# Working through changes to a minibinder for a bacterial four-helix bundle protein

The target is a bacterial four-helix bundle protein, or possibly one domain of it: MSESLVYKKAFHFSIDIVNFYKTLLKDKKEYILSKQLLRCGTSVGANIKEALDAQSKPDFLSKMNIALKEASEVEYWLDLLKSIDYLDEKLYRDLMSQCIELNRMLSAIVKTVKCQVKQIKDFS

The starting design is an 88-residue minibinder: MSALEELREHYNRMKALLSKLLHAKTVEEARRVLEEAGELLDRSDELIDAAPGDPADEDEIEQLQNSIDAVMDVLFWFFGVNFGDDDD

Predicted complex (target, then binder):
Amino acid sequence: MSESLVYKKAFHFSIDIVNFYKTLLKDKKEYILSKQLLRCGTSVGANIKEALDAQSKPDFLSKMNIALKEASEVEYWLDLLKSIDYLDEKLYRDLMSQCIELNRMLSAIVKTVKCQVKQIKDFS
Amino acid sequence: MSALEELREHYNRMKALLSKLLHAKTVEEARRVLEEAGELLDRSDELIDAAPGDPADEDEIEQLQNSIDAVMDVLFWFFGVNFGDDDD
Repeated sequence: MSESLVYKKAFHFSIDIVNFYKTLLKDKKEYILSKQLLRCGTSVGANIKEALDAQSKPDFLSKMNIALKEASEVEYWLDLLKSIDYLDEKLYRDLMSQCIELNRMLSAIVKTVKCQVKQIKDFS
Repeated sequence: MSALEELREHYNRMKALLSKLLHAKTVEEARRVLEEAGELLDRSDELIDAAPGDPADEDEIEQLQNSIDAVMDVLFWFFGVNFGDDDD
């Protein structure tokens, strides 16, 4: 079901990260930095999924904040891989654009929950 | 009214729908709120697609789009926790 917009985008991003990881293995024989990118890149969606299953506001926010942290780490690895010529300009722009979009969406979700749900008394 | 003004109205209506969902008493009431929110989201997407090209508004339009999408995702989460044992 297509219920969560951010989850759908994060899953698509995860697929793109996996495909890029495969090219690093095959074309560049790179196994160390690529694993770091793979872990954080796929963890964005995994943490969003955990947030969507959260039964409390604090749990939801915790998981969304972890997803945000992972997205920020992806940005670092993309910049690094681009800088050492392991990631071409076109793919870099595509992956970075998706990562920035996810970061903005996740930030807006956290802000919405804090601002809108906070006006109603919290339940633990 | 301008496209930007309409998007601001859509965002305010999305927030009002979230408030309605937070106070819903039955699954039927909650489902109607989600349906209304989905229709509003679709209208917002259409409005954004039809109103391109004013650079002065682009940053605010993007921010409103992100905000509207975020409210929709929060609506989905809250519905799932409080009314949904099933995926819809």

The site is mostly helical and brings together the target's N-terminus, its stretch from L52 to F60, and a helix face running from R104 to Q116. The binder's third helix makes most of the contacts, while its first helix lies near the target's Q116.

Every effect described here rests on a model's rating of a predicted interface, so structures and outcomes alike are computed rather than measured. Each variant is made from, and compared with, the best design so far, called the reference. All changes are in the binder.

## H10V

H10, in the binder's first helix, has no lasting contact with the target. Is the H10V variant predicted to bind more tightly or more loosely than the starting design?

Far more tightly, and it becomes the reference. V10 makes no lasting contact either, but the binder's L41 now rests against target L5, while its D73 stops packing against target V6. The effect may be indirect, through the way the binder's helices settle together, though these contacts do not explain its size.

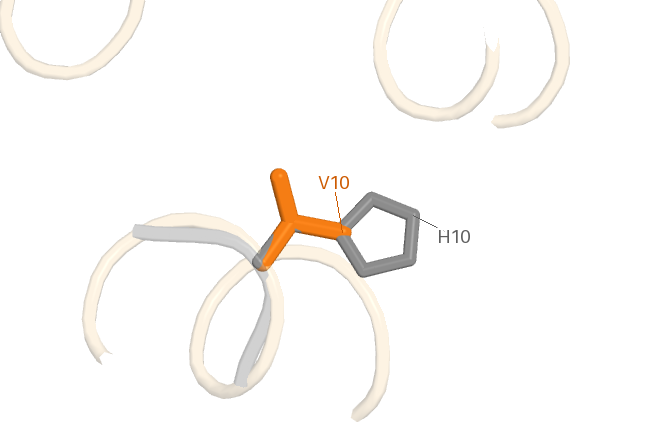
H10V is shown with the old side chain in gray and the new in orange; target residues, blue in the close-ups, are too distant to appear here. Here and below, any dashes link polar atoms that lie close in one sampled model; some don't hold up in repeat predictions, and the text doesn't count them.

## D73V, V74T and V81Q

The binder's D73 lies against target S4, L5 and I109 and hydrogen-bonds to the backbone of L5 and V6. Its V74 rests on target T112 and V113, and its V81 grazes A54 and Q55. Are D73V, V74T and V81Q together a predicted upgrade for binding?

No, they are a large downgrade, and the model can no longer place the binder with confidence. A valine side chain cannot accept the hydrogen bonds that aspartate does, and threonine brings a hydroxyl into a largely nonpolar contact. Either could hurt, but no single change can be blamed.

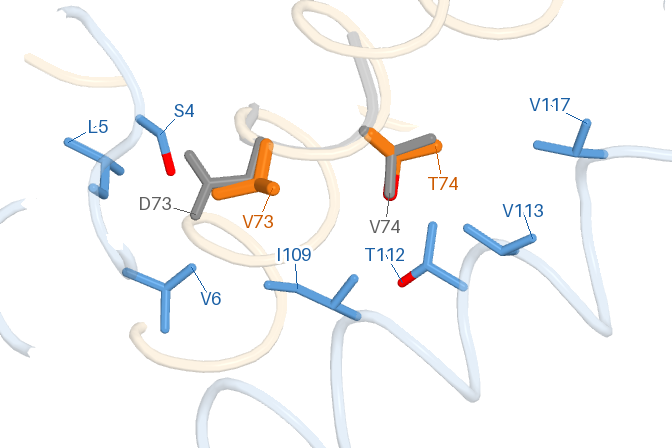
D73V and V74T are shown with the variant laid onto the earlier pose, near target S4, L5, V6, I109, T112 and V113.

## D88Q

D88 ends the binder chain, in a loop with no stable hold on the target. Does D88Q leave the predicted affinity intact?

Yes, it is about the same, and the change is not kept. Q88 also stays free of the target, which probably explains why its charge matters little. A new contact between binder L22 and target V117 brings no clear benefit.

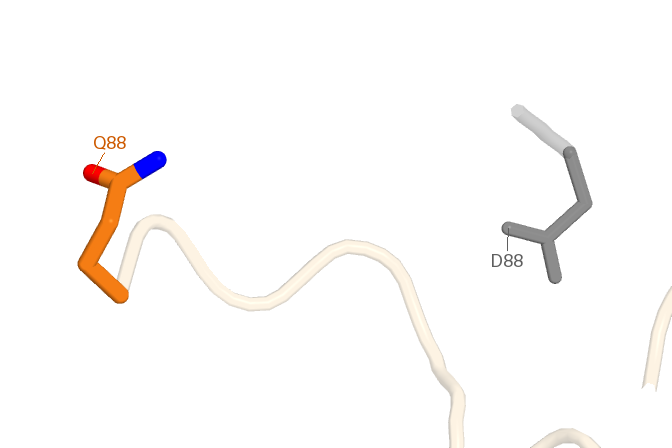
D88Q is shown with the old binder laid onto the new pose and no target residue close enough to draw.

## K15T

K15, in the binder's first helix, leans on target Q116. Does the model expect K15T to bind more tightly or more loosely than the reference?

Neither; it is expected to bind about as well, so K15 stays. T15 still meets Q116, suggesting that this contact needs neither lysine's charge nor its length.

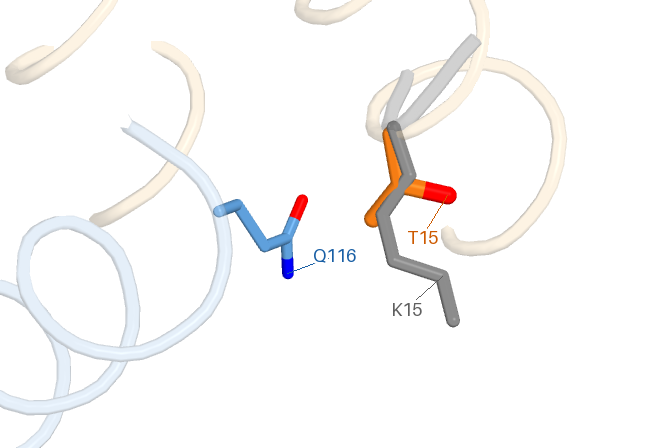
K15T is shown beside target Q116.

## F76Y

The binder's F76 sits against E3 in the target's N-terminal loop. Is F76Y an upgrade for modelled binding?

No, it is a sideways move and is not carried forward. Y76 touches target E3 and S4, and binder L22 again reaches target V117. Tyrosine preserves the aromatic ring, and its hydroxyl seems to be tolerated without adding much.

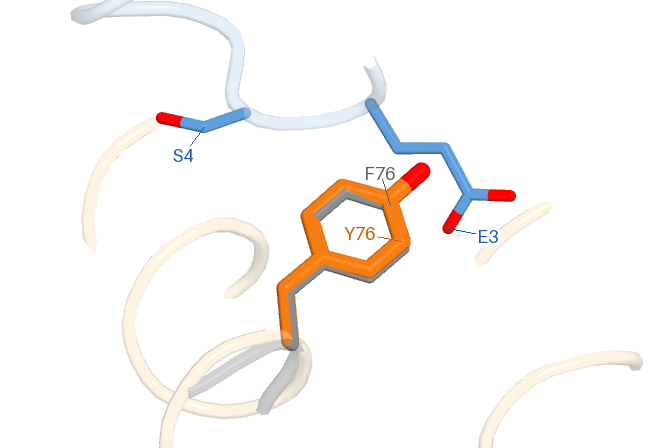
F76Y is shown with target E3 and S4.

## E62R, F76L and V81I

The binder's E62 forms a salt bridge with target R104, its F76 rests on E3, and its V81 brushes A54 and Q55. Do E62R, F76L and V81I leave the computed affinity intact?

Yes, it holds roughly level, and the reference stands. R62 lies against target R104 despite their like charges, and L76 only skims target M1, E3 and S4. Meanwhile I81 settles on target Q55, and binder L22 on target V117. The salt bridge appears dispensable here, although gains and losses may be cancelling.

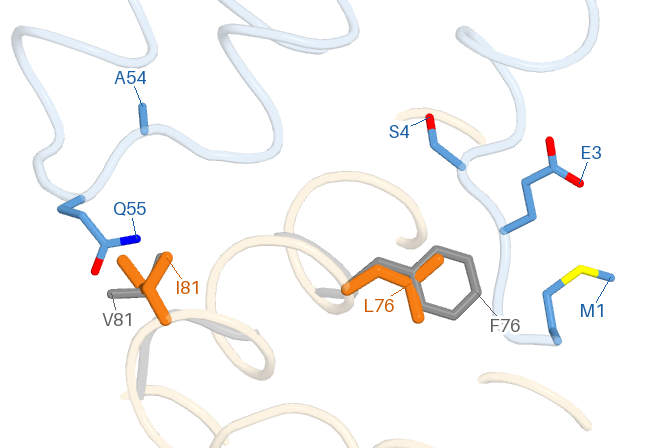
F76L and V81I are shown with target M1, E3, S4, A54 and Q55.

## L18N

L18, in the binder's first helix, presses against target Q116. Is L18N predicted to tighten or loosen binding?

It loosens predicted binding greatly, so L18 stays. N18 makes only glancing contact with target T112 and Q116. Binder K15 also loses target Q116, and binder D73 loses target I109. Leucine's nonpolar bulk probably helps seat both helices in a way that the smaller, polar asparagine cannot.

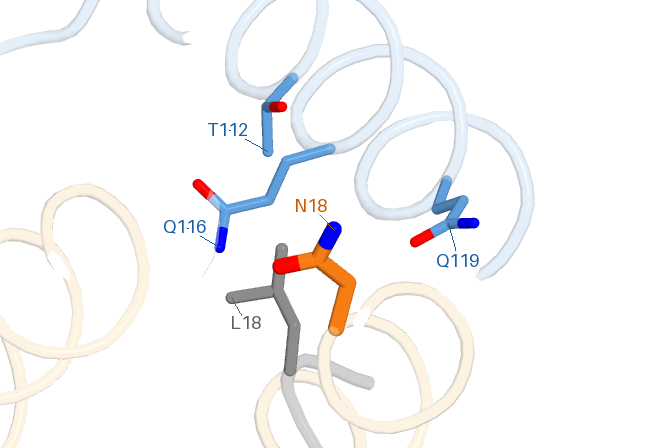
L18N is shown with target T112, Q116 and Q119.

## V81L

The binder's V81 only just reaches target A54 and Q55. Is V81L a predicted upgrade over the reference?

No, it is a sideways move and is set aside. L81 makes fuller contact with Q55, and binder L22 picks up target V117. Extra hydrocarbon beside this target loop seems to earn little.

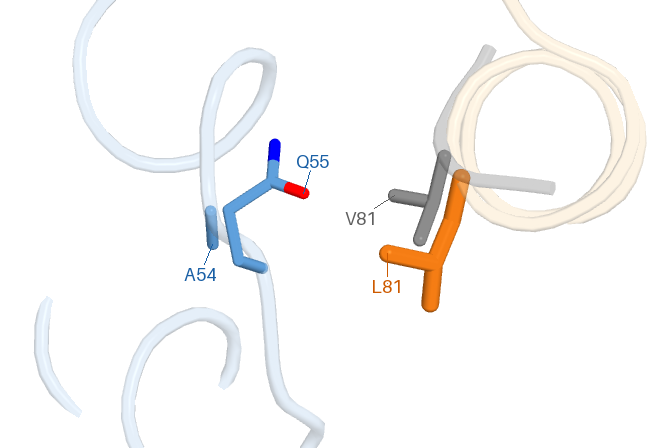
V81L is shown beside target A54 and Q55.

## F76A

F76A cuts the binder side chain that rests on target E3 down to a methyl group. Does the predicted affinity remain intact?

No, it drops sharply, and F76 is retained. A76 has no lasting target contact, the binder shifts position, and its D73 comes away from target I109. Since tyrosine is tolerated, as is leucine alongside other changes, this position probably needs bulk more than a particular ring.

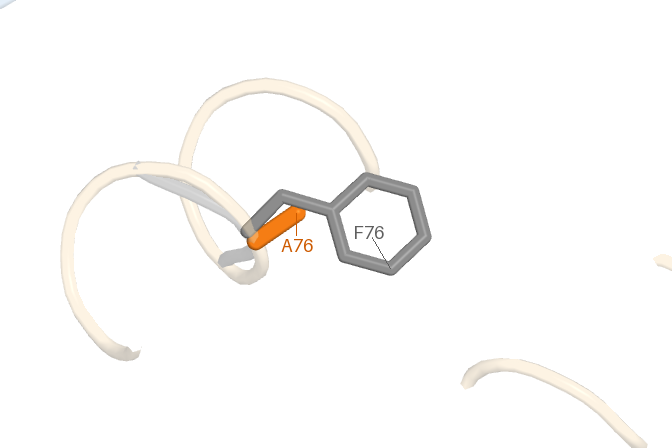
F76A is shown with the old binder laid onto the new pose and no target residue near enough to draw.

## D69W, D73L and V74T

The binder's D69 touches target L5, and its V74 touches T112 and V113. Its D73 contacts target S4, L5 and I109 while hydrogen-bonding to the backbone of L5 and V6. With D69W, D73L and V74T, is binding expected to be tighter or looser?

Far looser in the prediction, so the reference is unchanged. No reliable binding arrangement emerges. This variant shares both V74T and the loss of D73 with the earlier D73V combination. Lost backbone hydrogen bonds are a plausible cause, but the threonine or the bulky tryptophan may also contribute.

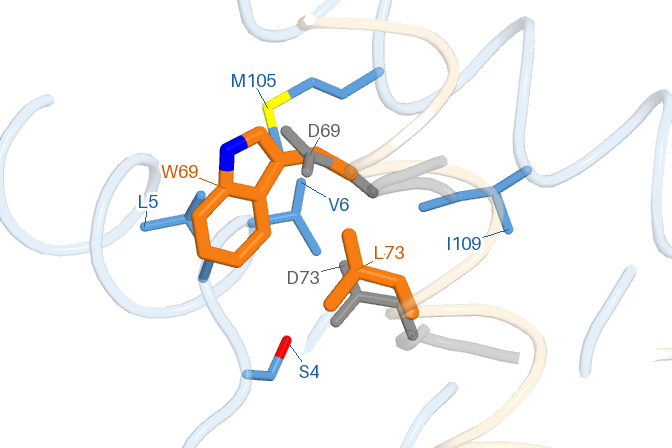
D73L and D69W are shown with target S4, L5, V6, M105 and I109.

## N66Y

N66, in the binder's third helix, lightly brushes target R104, M105 and A108. Is N66Y an upgrade for predicted binding?

Yes, it is an upgrade, and it joins H10V in the reference. Y66 lies against target E101, R104 and M105. The broad ring probably fills space that asparagine leaves open, covering the methionine and the nonpolar stems of the two charged side chains.

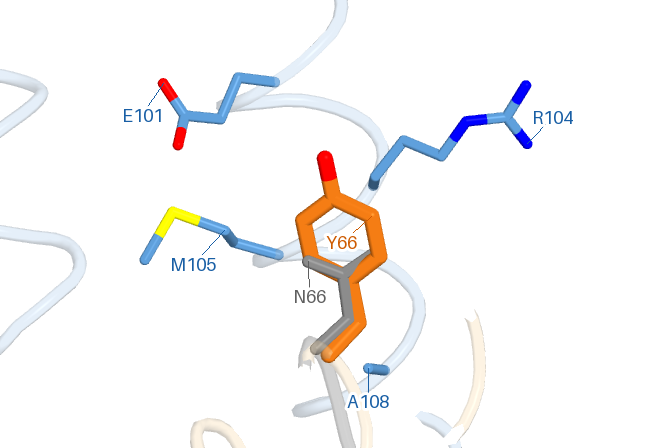
N66Y is shown with target E101, R104, M105 and A108.

## A70R

The binder's A70 tucks against target A108 and I109. Does A70R preserve the modelled affinity?

No, it falls steeply, and the change is dropped. The model finds no dependable placement for the binder. The helices probably approach too closely here to admit a long, charged side chain.

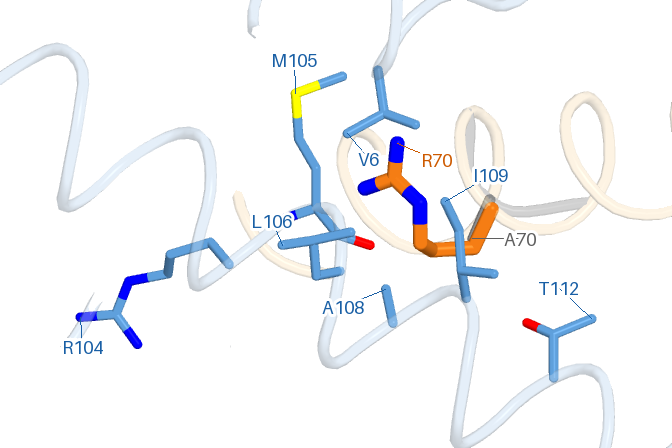
A70R is shown with the variant laid onto the earlier pose, among target V6, R104, M105, L106, A108, I109 and T112.

## A70L

A70L puts a larger nonpolar side chain where the binder's alanine meets target A108 and I109. Is this variant predicted to bind more tightly or more loosely?

Much more loosely, again with no trustworthy placement, so A70 stays. Because leucine and arginine both fare badly, size is a likelier cause than charge.

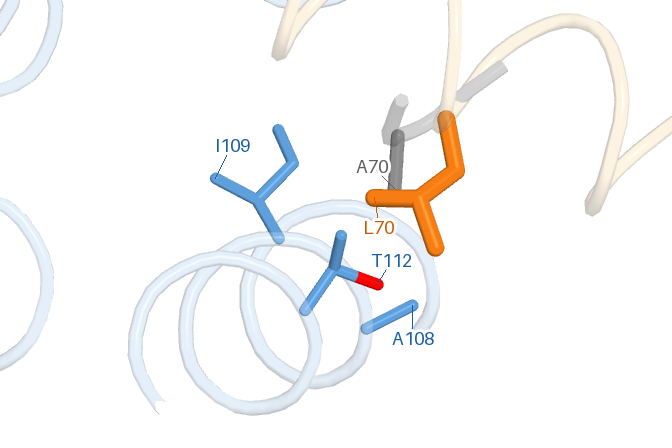
A70L is shown with target A108, I109 and T112.

## S67D, V81S and N82F

The binder's S67 grazes target A108, its V81 skims A54 and Q55, and its N82 has no consistent partner. Are S67D, V81S and N82F a computed upgrade for binding?

Yes, and all three pass into the reference. D67 still only grazes A108, but S81 hydrogen-bonds to the backbone of target L52 and A54, and F82 rests on Q55. Binder Q63 also gains a hydrogen bond to target R104. A small hydroxyl may suit the backbone exposed where the target helix turns into a loop, with the ring adding cover next door, but the credit belongs to the set.

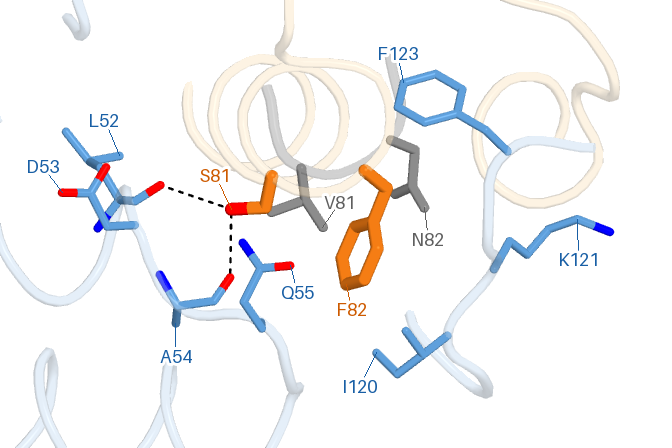
V81S and N82F are shown with target L52, D53, A54, Q55, I120, K121 and F123.

## D59E

D59, in the binder's third helix, makes no persistent target contact. Does D59E leave the expected affinity intact?

Yes, it is essentially unchanged, and D59 stays. E59 has the same charge and a longer reach, but it still finds no steady partner on the target.

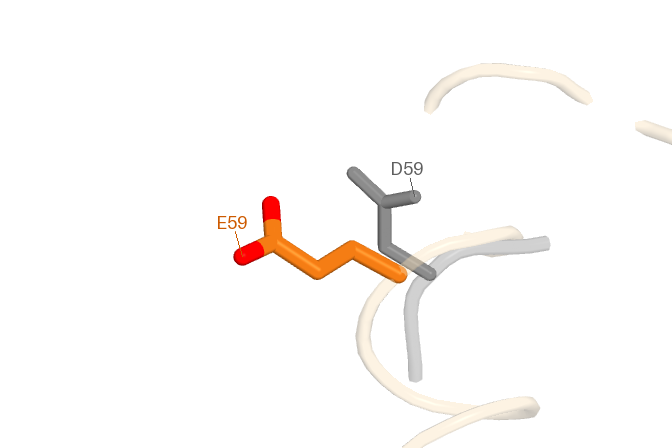
D59E is shown with no target residue within drawing distance.

## Q65K

The binder's Q65, in the same helix, also lacks a regular target contact. Is Q65K predicted to bind more tightly or more loosely than the reference?

Neither; it does about as well and is not adopted. K65 just reaches target E101. The charges are complementary, but the contact is probably too slight to matter.

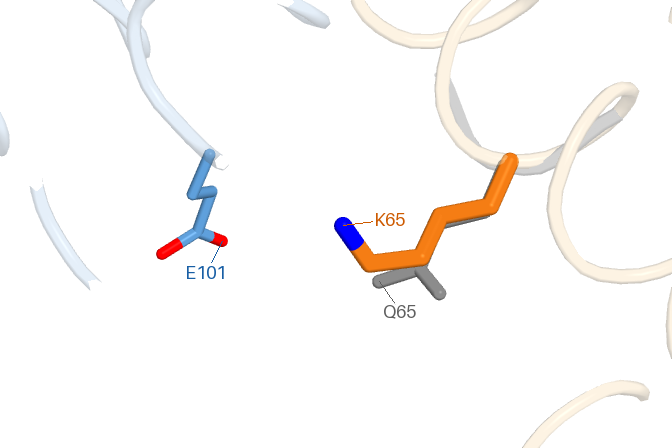
Q65K is shown beside target E101.

## H10V, N66Y, S67D, V81S and N82F together

The best design overall carries these five changes: MSALEELREVYNRMKALLSKLLHAKTVEEARRVLEEAGELLDRSDELIDAAPGDPADEDEIEQLQYDIDAVMDVLFWFFGSFFGDDDD

Its interface is modelled with confidence, and it is predicted to bind far better than the starting design.

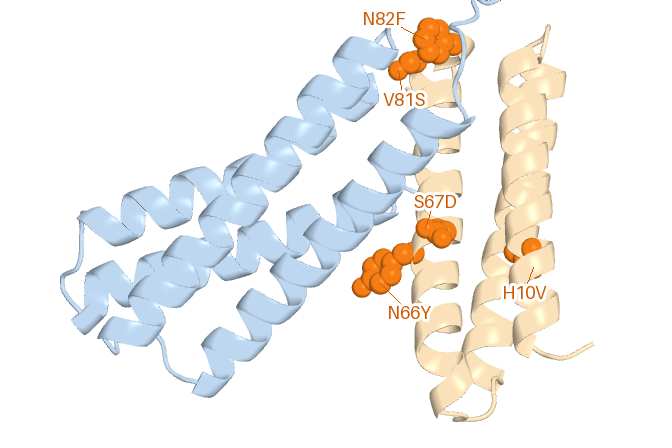
The whole final complex is shown with the target in pale blue, the binder in pale orange and the side chains that differ from the start as orange spheres.

## What this target wants from a binder

The predictions favor a third helix that fits closely against the target, with a small alanine at binder position 70 facing target A108 and I109. Larger binder side chains suit either side: tyrosine at 66 against target E101, R104 and M105, and a bulky residue such as phenylalanine or tyrosine at 76 against the N-terminal loop. The favored designs also keep D73, hydrogen-bonded to the backbone of target L5 and V6, and V74 against target T112 and V113, although these two are only changed together.

The binder's W77 contacts target L52, S56, K57 and F60, but its importance goes untested. Nearby, the predictions favor a backbone-bonding serine at binder position 81 and phenylalanine at 82, as a set with D67. In the first helix they favor leucine at 18 against target Q116, and valine at 10 away from the interface.

They argue against enlarging binder position 70, trimming 76 to alanine, putting a small polar residue at 18, or replacing D73 and V74 together. Little is predicted to come from more hydrocarbon at 81, or from the changes tried at 15, 59, 65 and 88.